# Substitutions in a minibinder against a bacterial STAS/SEC14 domain-containing protein

The target, a bacterial STAS/SEC14 domain-containing protein: MSIQYTTRTDGNILFVRASGFDENLEDVEKYAQGVIDATLQHGTTLVLCDETALDYRLGTVDTYAVGKFLASRVPRVFKIAIVCNPTFNADARFYENVVVNRGLNLRMFSDIEKARSWLTETERN

The starting minibinder, 66 residues long: DNFENFTEEDFEKFTEFVKLLIEFDDEGGELTEEIEEKRIKIQSKFPDFFRDFPQFLEVFEAFVAQ

Backbone model:
């Protein structure tokens, strides 16, 4: 298996910590679906994915496909922050653009505290 | 944001290209004159875009090959 992850809840936030490598589209889709399922099971609408230990190796065609998959599965009420290693800046920016242009409220970060701060801003509104 | 600083132009060209891909995908991957015209406009407006990010040309070509 190429991606390992854990989930925990704290209040209205699902925290995800992932590590390993994204080897292929299927592994990334299984990971994404597992997080979606956990979010729905716990009734959370805020998700913080700490992917700083995850090595992004997926090609651009497959990265687009993951974004399309996620946009088709995630309810629009969900707000998602993903924290990644800053060395993947171009890949992260492309992915963010794909999912945002398909209607998701999702943002990529390289600083977990900025991600947490952004994630909780709109909950009060 | 803690990402490597993208210029305002970089942000614009990524967004324009992604919108083109979504439109292309929504039309079932059919290469229409409108899709090709938009791709050429991106190439003309951002001449270094596909040189700097050759992986994005590969994505477009993969859609064409469908």
């Amino acid at each position: 298996m190429s991606i390992q992850y854990t989930t925990r809840t704290d209040g209205n936030i699902l925290f995800v910590r992932a590590s390993g490598f994204d080897e292929n589209l299927e592994d990334v889709e299984k990971y994404a679906q597992g997080v979606i399922d956990a979010t729905l099971q716990h009734g959370t609408t805020l998700v913080l994915c700490d992917e700083t230990a995850l090595d992004y190796r997926l090609g651009t065609v497959d990265t687009y496909a993951v974004g399309k998959f996620l946009a088709s599965r995630v309810p629009r009420v969900f707000k998602i922050a993903i924290v990644c290693n800053p060395t993947f800046n171009a890949d992260a920016r492309f992915y963010e653009n794909v999912v945002v242009n398909r209607g998701l409220n999702l943002r990529m970060f390289s600083d977990i505290e900025k991600a947490r701060s952004w994630l909780t801003e709109t909950e009060r509104n | 944001d803690n990402f490597e600083n993208f210029t305002e132009e970089d942000f614009e060209k990524f967004t324009e290209f992604v919108k083109l891909l979504i439109e292309f995908d929504d039309e079932g991957g059919e290469l229409t004159e409108e899709i090709e015209e938009k791709r050429i406009k991106i190439q003309s407006k951002f001449p270094d875009f596909f040189r700097d990010f050759p992986q994005f040309l590969e994505v477009f070509e993969a859609f064409v090959a469908q």

The site on the target is largely helical. It combines hydrophobic residues such as Val61, Tyr64, Phe94 and Val98 with polar Asn97 and positively charged Lys68, Arg93 and Arg102, and it extends to a strand carrying Met108 and Phe109. All structures and effects on binding described here are computed, and none has been tested by experiment.

Each mutant is made from the working design, the best binder so far, and compared with it. The starting design has no reliable modeled placement on the target, so its contacts are unknown.

## Val18Leu

What happens when Val18, in the binder's first helix, grows into leucine?

The mutant ranks lower and is set aside. Leucine adds a carbon and moves the branch away from the backbone, but with the placement still uncertain, no contact explains the drop.

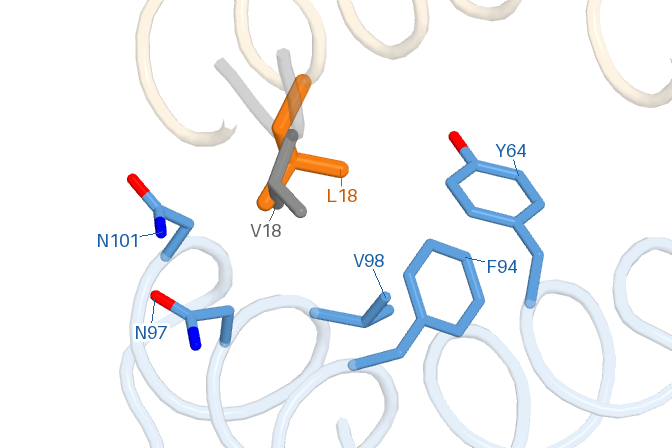
Val18Leu, with the old side chain in gray, the new one in orange and target residues, including Tyr64, Phe94 and Val98, in blue. Here and below, any dashes link polar atoms that lie close in one sampled model; the text counts only contacts that most of the models share.

## Phe56Ile

Does it matter if Phe56, in the binder's fourth helix, trades its ring for isoleucine?

The rank is about the same, and Phe56 stays. Neither hydrophobic side chain gives a dependable picture of the complex.

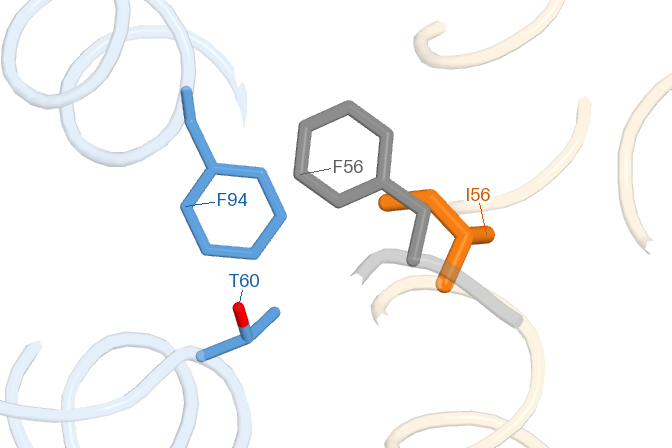
Phe56Ile beside target Thr60 and Phe94.

## Asp25Ile

How does the binder fare with isoleucine in place of Asp25, in its first helix?

This substitution is expected to hurt. It exchanges a negative charge for a branched hydrocarbon, though what either touches in this background is unresolved.

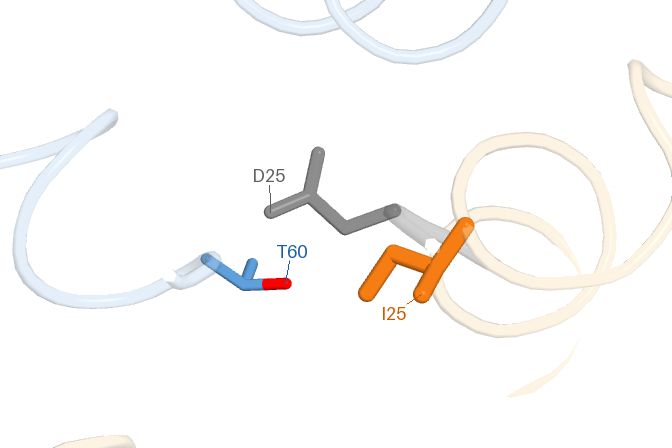
Asp25Ile near target Thr60, with the old binder laid onto the new pose.

## Phe3Gln

What if the binder's aromatic loop residue Phe3 becomes a polar glutamine?

Predicted affinity is essentially unchanged, and Phe3 is retained. Since neither version docks convincingly, the tie says little about what a formed interface would need here.

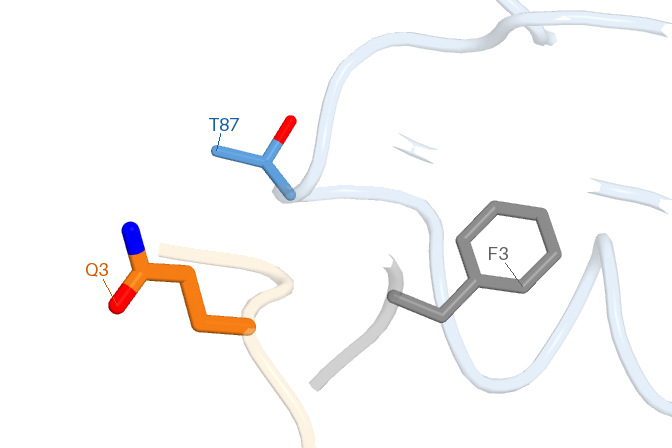
Phe3Gln near target Thr87, with the old binder superimposed on the new pose.

## Ile22Tyr

What does tyrosine do in place of Ile22, in the binder's first helix?

By the model, this mutant is less likely to bind. The larger ring may be hard to accommodate, but there are no trustworthy contacts to confirm that.

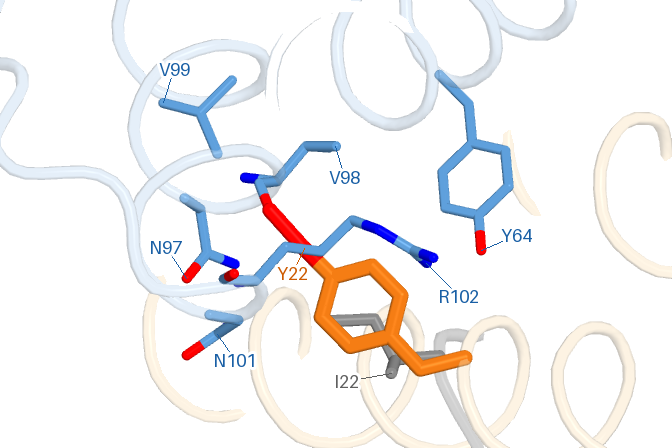
Ile22Tyr among target Tyr64, Val98, Asn101 and Arg102.

## Val18Tyr

How does an aromatic side chain compare with the binder's Val18?

Tyrosine is expected to reduce affinity, and the docking stays uncertain. Both leucine and tyrosine fall below valine, which may reflect limited room.

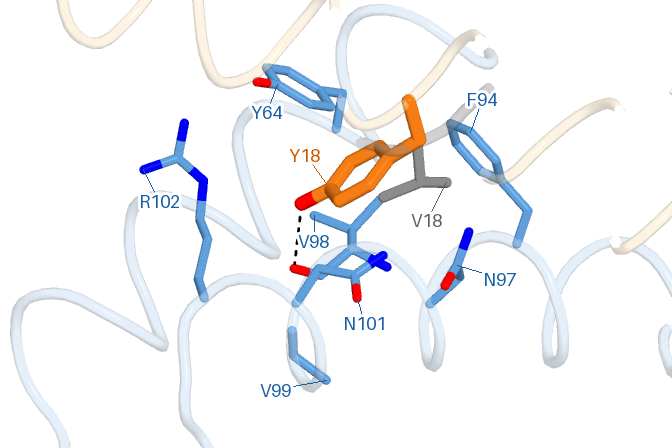
Val18Tyr among target Tyr64, Phe94, Asn97 and Val98.

## Phe3Val and Phe56Leu

What follows when the binder's Phe3 becomes valine and its Phe56 becomes leucine?

The pair ranks lower. Both positions stay hydrophobic while losing their rings, and without a settled complex the cost cannot be traced to either.

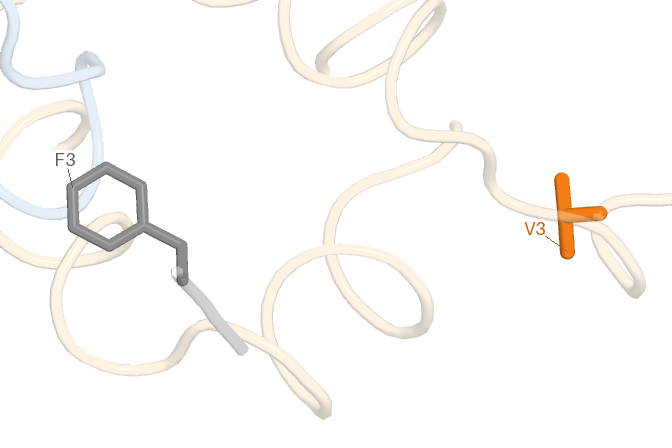
Phe3Val, with the old binder laid onto the new pose and no target residue close enough to draw.

## Asn2Arg and Asp25Trp

What comes of putting arginine at the binder's loop residue Asn2 and tryptophan at its Asp25?

Together they are expected to hurt. They add bulk and shift the charge in the positive direction, which might suit a site with several basic residues poorly, although the binder's position remains unclear.

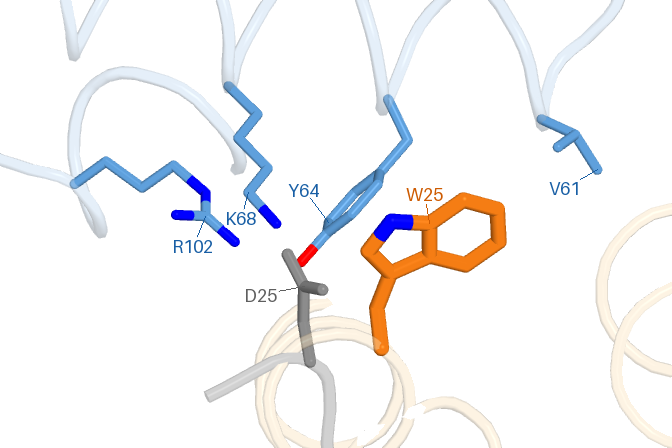
Asp25Trp with target Val61, Tyr64, Lys68 and Arg102.

## Val59Arg

How does the model respond to arginine in place of Val59, in the binder's fourth helix?

It finds the mutant less likely to bind. A compact hydrophobic group becomes long and charged, but no reliable structure shows why that matters.

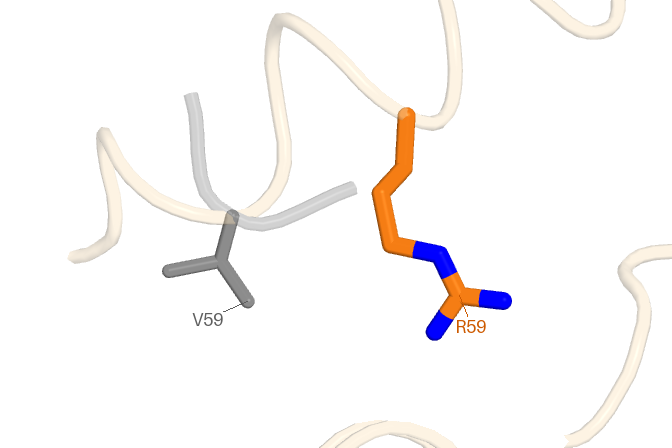
Val59Arg, with the old binder superimposed on the new pose and no target residue within drawing range.

## Ile22Ser and Val59Tyr

What if the binder's Ile22 shrinks to serine while its Val59 grows to tyrosine?

The combination is expected to reduce affinity, so the starting sequence remains the working design. The contacts are again undefined, and the two effects cannot be separated.

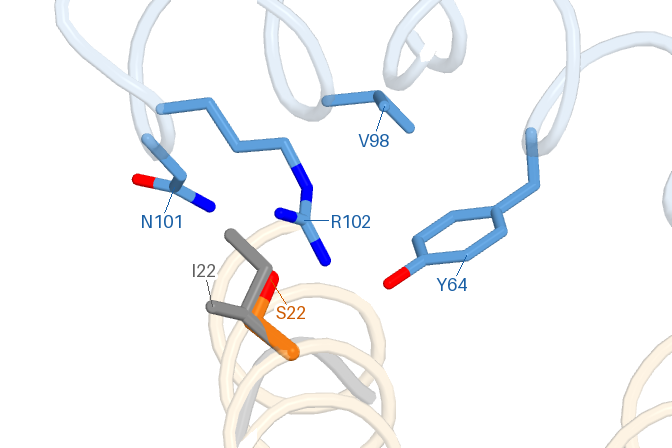
Ile22Ser with target Tyr64, Val98, Asn101 and Arg102.

## Gln55Glu

Does changing Gln55 to glutamate, in the binder's fourth helix, make a difference?

The ranking holds about level, and Gln55 stays. Adding a negative charge while keeping nearly the same shape leaves the docking unresolved.

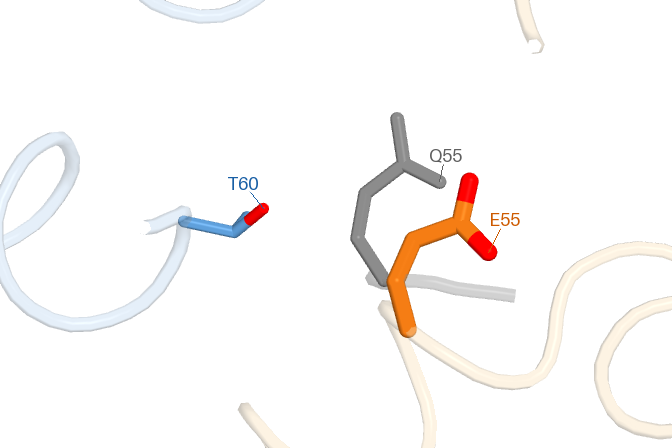
Gln55Glu beside target Thr60.

## Asn2Thr and Phe14Leu

What happens when the binder takes threonine at Asn2 and leucine at Phe14, in its first helix?

This mutant ranks far higher and becomes the working design. The binder now has a well-defined place on the target. Its Thr2 rests against target Phe109 and makes a backbone hydrogen bond to Ser110, while its Leu14 lies against target Phe94 and Asn97.

Leucine may fit the target helix where a rigid ring did not, and threonine may help settle the binder's N-terminus beside the strand. They arrive together, so neither can take the credit alone.

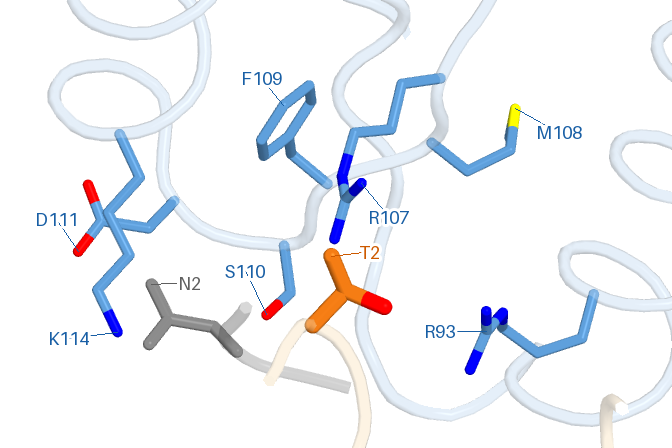
Asn2Thr with target Arg93, Met108, Phe109 and Ser110.

## Phe11Tyr

Phe11, in the binder's first helix, touches target Arg93, Glu96 and Asn97 and makes a backbone hydrogen bond to Asn97. What does adding a hydroxyl to its ring do?

Tyrosine is expected to enhance affinity and is carried forward. It keeps the same contacts, while binder Phe63 loses touch with target Val61, so the contacts do not explain the gain. A ring with a polar tip may simply suit these charged surroundings better.

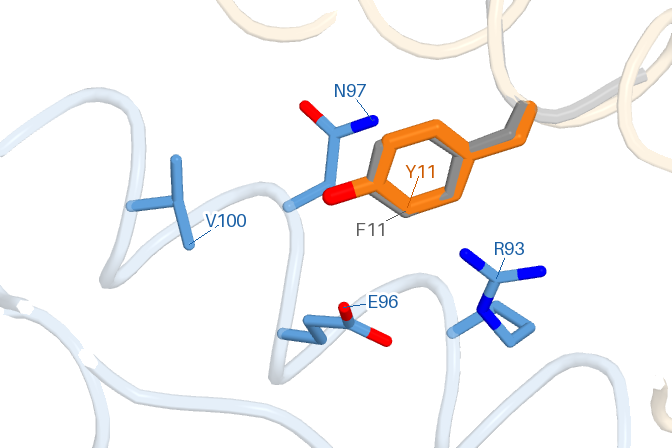
Phe11Tyr against target Arg93, Glu96, Asn97 and Val100.

## Asp1Asn

The binder's terminal Asp1 forms a salt bridge with target Arg107 and leans on Phe109 and Lys114. How does neutral asparagine compare?

Predicted affinity is about the same, and Asp1 stays. Asn1 replaces those contacts with a hydrogen bond to the backbone of target Met108. The chain end seems able to exchange one polar interaction for another, suggesting that this salt bridge is dispensable.

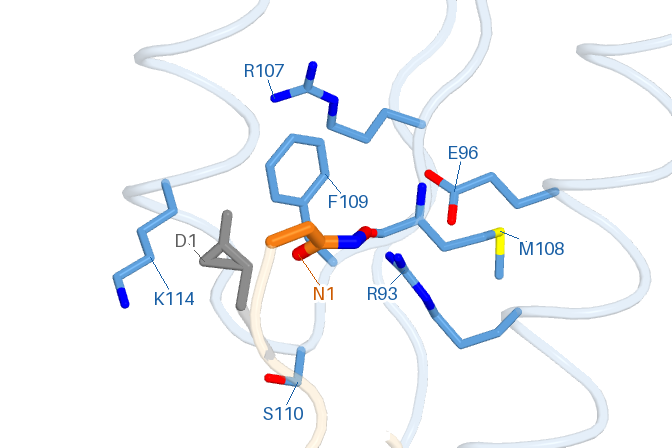
Asp1Asn with target Arg107, Met108, Phe109 and Lys114.

## Phe63Leu

Phe63, in the binder's fourth helix, sits against target Tyr64. What is the effect of leucine here?

The substitution is expected to help and joins the working design. Leu63 still meets target Tyr64. Elsewhere, binder Asp25 gains contact with target Lys68 and binder Val59 with target Phe94, while binder Phe3 parts from target Ala92. The smaller side chain may let the binder's helices seat more closely.

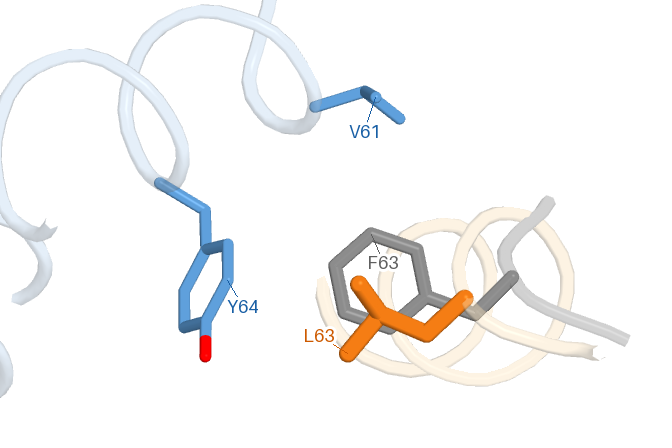
Phe63Leu beside target Val61 and Tyr64.

## Phe3Leu and Phe56Met

Binder Phe3 nestles among target Cys84, Pro86, Asn89, Arg93, Met108, Phe109 and Ser110, and binder Phe56 meets target Thr60 and Phe94. What if they become leucine and methionine, respectively?

The mutant ranks lower, and both rings are kept. Leu3 reaches only target Arg93 and Ser110, while Met56 holds target Phe94 and swaps Thr60 for Ala90. Among other losses, binder Tyr11 gives up its backbone hydrogen bond to target Asn97. A poorly filled pocket around position 3 is a plausible cause, though methionine may contribute.

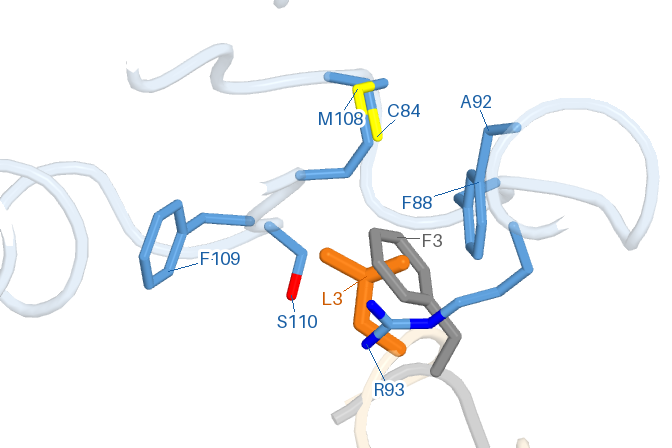
Phe3Leu among target Cys84, Arg93, Met108, Phe109 and Ser110.

## Phe6Gln and Asp25Glu

The binder's loop residue Phe6 covers target Ala90 and Arg93. Its Asp25 hydrogen-bonds to target Tyr64 and forms salt bridges with Lys68 and Arg102. How do glutamine at 6 and glutamate at 25 fare?

By the model, this mutant is far less likely to bind, and it is dropped. Gln6 keeps target Arg93 but loses Ala90, whereas Glu25 preserves aspartate's partners. Binder Asp1 comes away from target Phe109 and Ser110, and binder Tyr11 gains a hydrogen bond to target Glu96. Lost hydrophobic cover, strain from the longer acid, or both could be responsible.

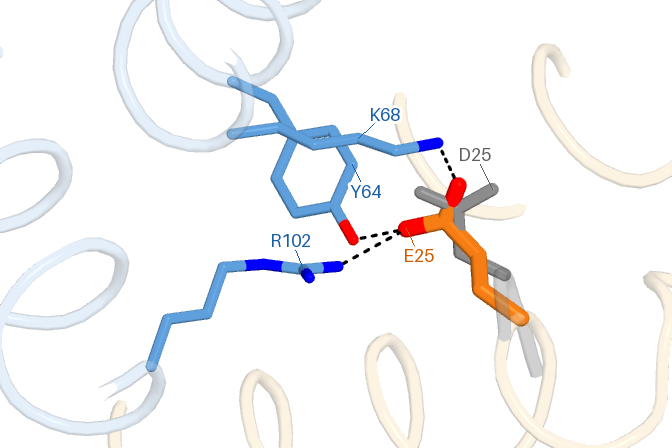
Asp25Glu with target Tyr64, Lys68 and Arg102.

## Tyr11Arg

Binder Tyr11 lies across target Arg93, Glu96 and Asn97, with its backbone hydrogen bond to Asn97. What does arginine do in its place?

It is expected to reduce affinity, so tyrosine stays. Arg11 only grazes target Glu96 and Asn97, and the hydrogen bond disappears. Binder Leu14 picks up target Arg93, but binder Asp1 loses target Phe109 and Ser110. Since phenylalanine and tyrosine both sit well here, a flat ring probably matters more than a charge complementary to Glu96.

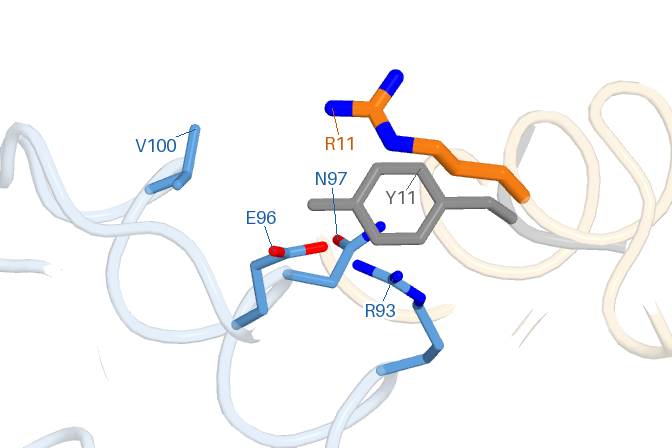
Tyr11Arg with target Arg93, Glu96, Asn97 and Val100.

## Asp25Glu and Leu63Val

Binder Asp25 engages target Tyr64, Lys68 and Arg102, and binder Leu63 touches the same tyrosine. What happens when the first lengthens to glutamate and the second shortens to valine?

The pair ranks far lower and is not kept. Both residues retain their partners, so their own contacts do not explain the fall. Farther off, binder Asp1, Phe3 and Leu21 lose target Ser110, Pro86 and Phe94, respectively, hinting at a shifted fit.

Asp25Glu appears in both steep declines, which makes it suspect, but it is never tested alone. Valine's shorter reach and weaker preference for helices could also matter.

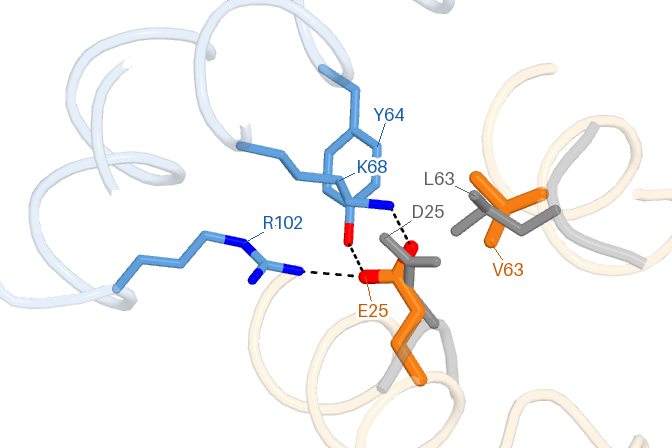
Asp25Glu and Leu63Val with target Tyr64, Lys68 and Arg102.

## Asn2Thr, Phe11Tyr, Phe14Leu and Phe63Leu together

The best design of the series carries these four substitutions, ranks far higher than the start and has a confidently predicted interface.

Its sequence: DTFENFTEEDYEKLTEFVKLLIEFDDEGGELTEEIEEKRIKIQSKFPDFFRDFPQFLEVFEALVAQ

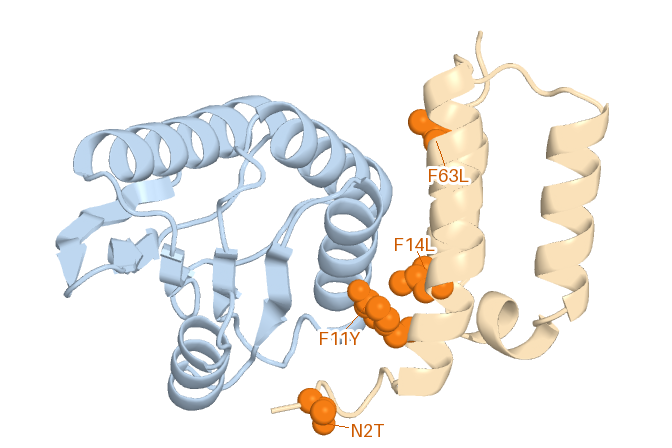
The whole final complex, with the target in pale blue, the binder in pale orange and the side chains that differ from the start as orange spheres.

What, then, does this target want from a binder?

The predictions favor moderately sized hydrophobic side chains against the target's helices. Binder Leu14, Val18, Leu21 and Val59 join Phe56 around target Phe94, and binder Leu63 meets target Tyr64. Leucine is preferred to phenylalanine at 63, and also at 14 when accompanied by Thr2, although Thr2 is no longer among the final contacts.

Around target Arg93, the model favors aromatic rings: binder Phe3 in the pocket beside the strand, Phe6 over target Ala90, and Tyr11 along target Glu96 and Asn97. Polar contacts complete the interface, with binder Thr15 hydrogen-bonding to target Asn97, binder Asp25 pairing with target Lys68 and Arg102, and binder Asp26 also pairing with Arg102. The charge at binder position 1 appears optional.

The predictions argue against arginine at binder position 11. More tentatively, because the evidence comes from paired substitutions or uncertain placements, they disfavor removing the rings at 3, 6 and 56, enlarging Val18, replacing Ile22 or Val59 with polar or bulky residues, shortening Leu63, and lengthening or neutralizing Asp25.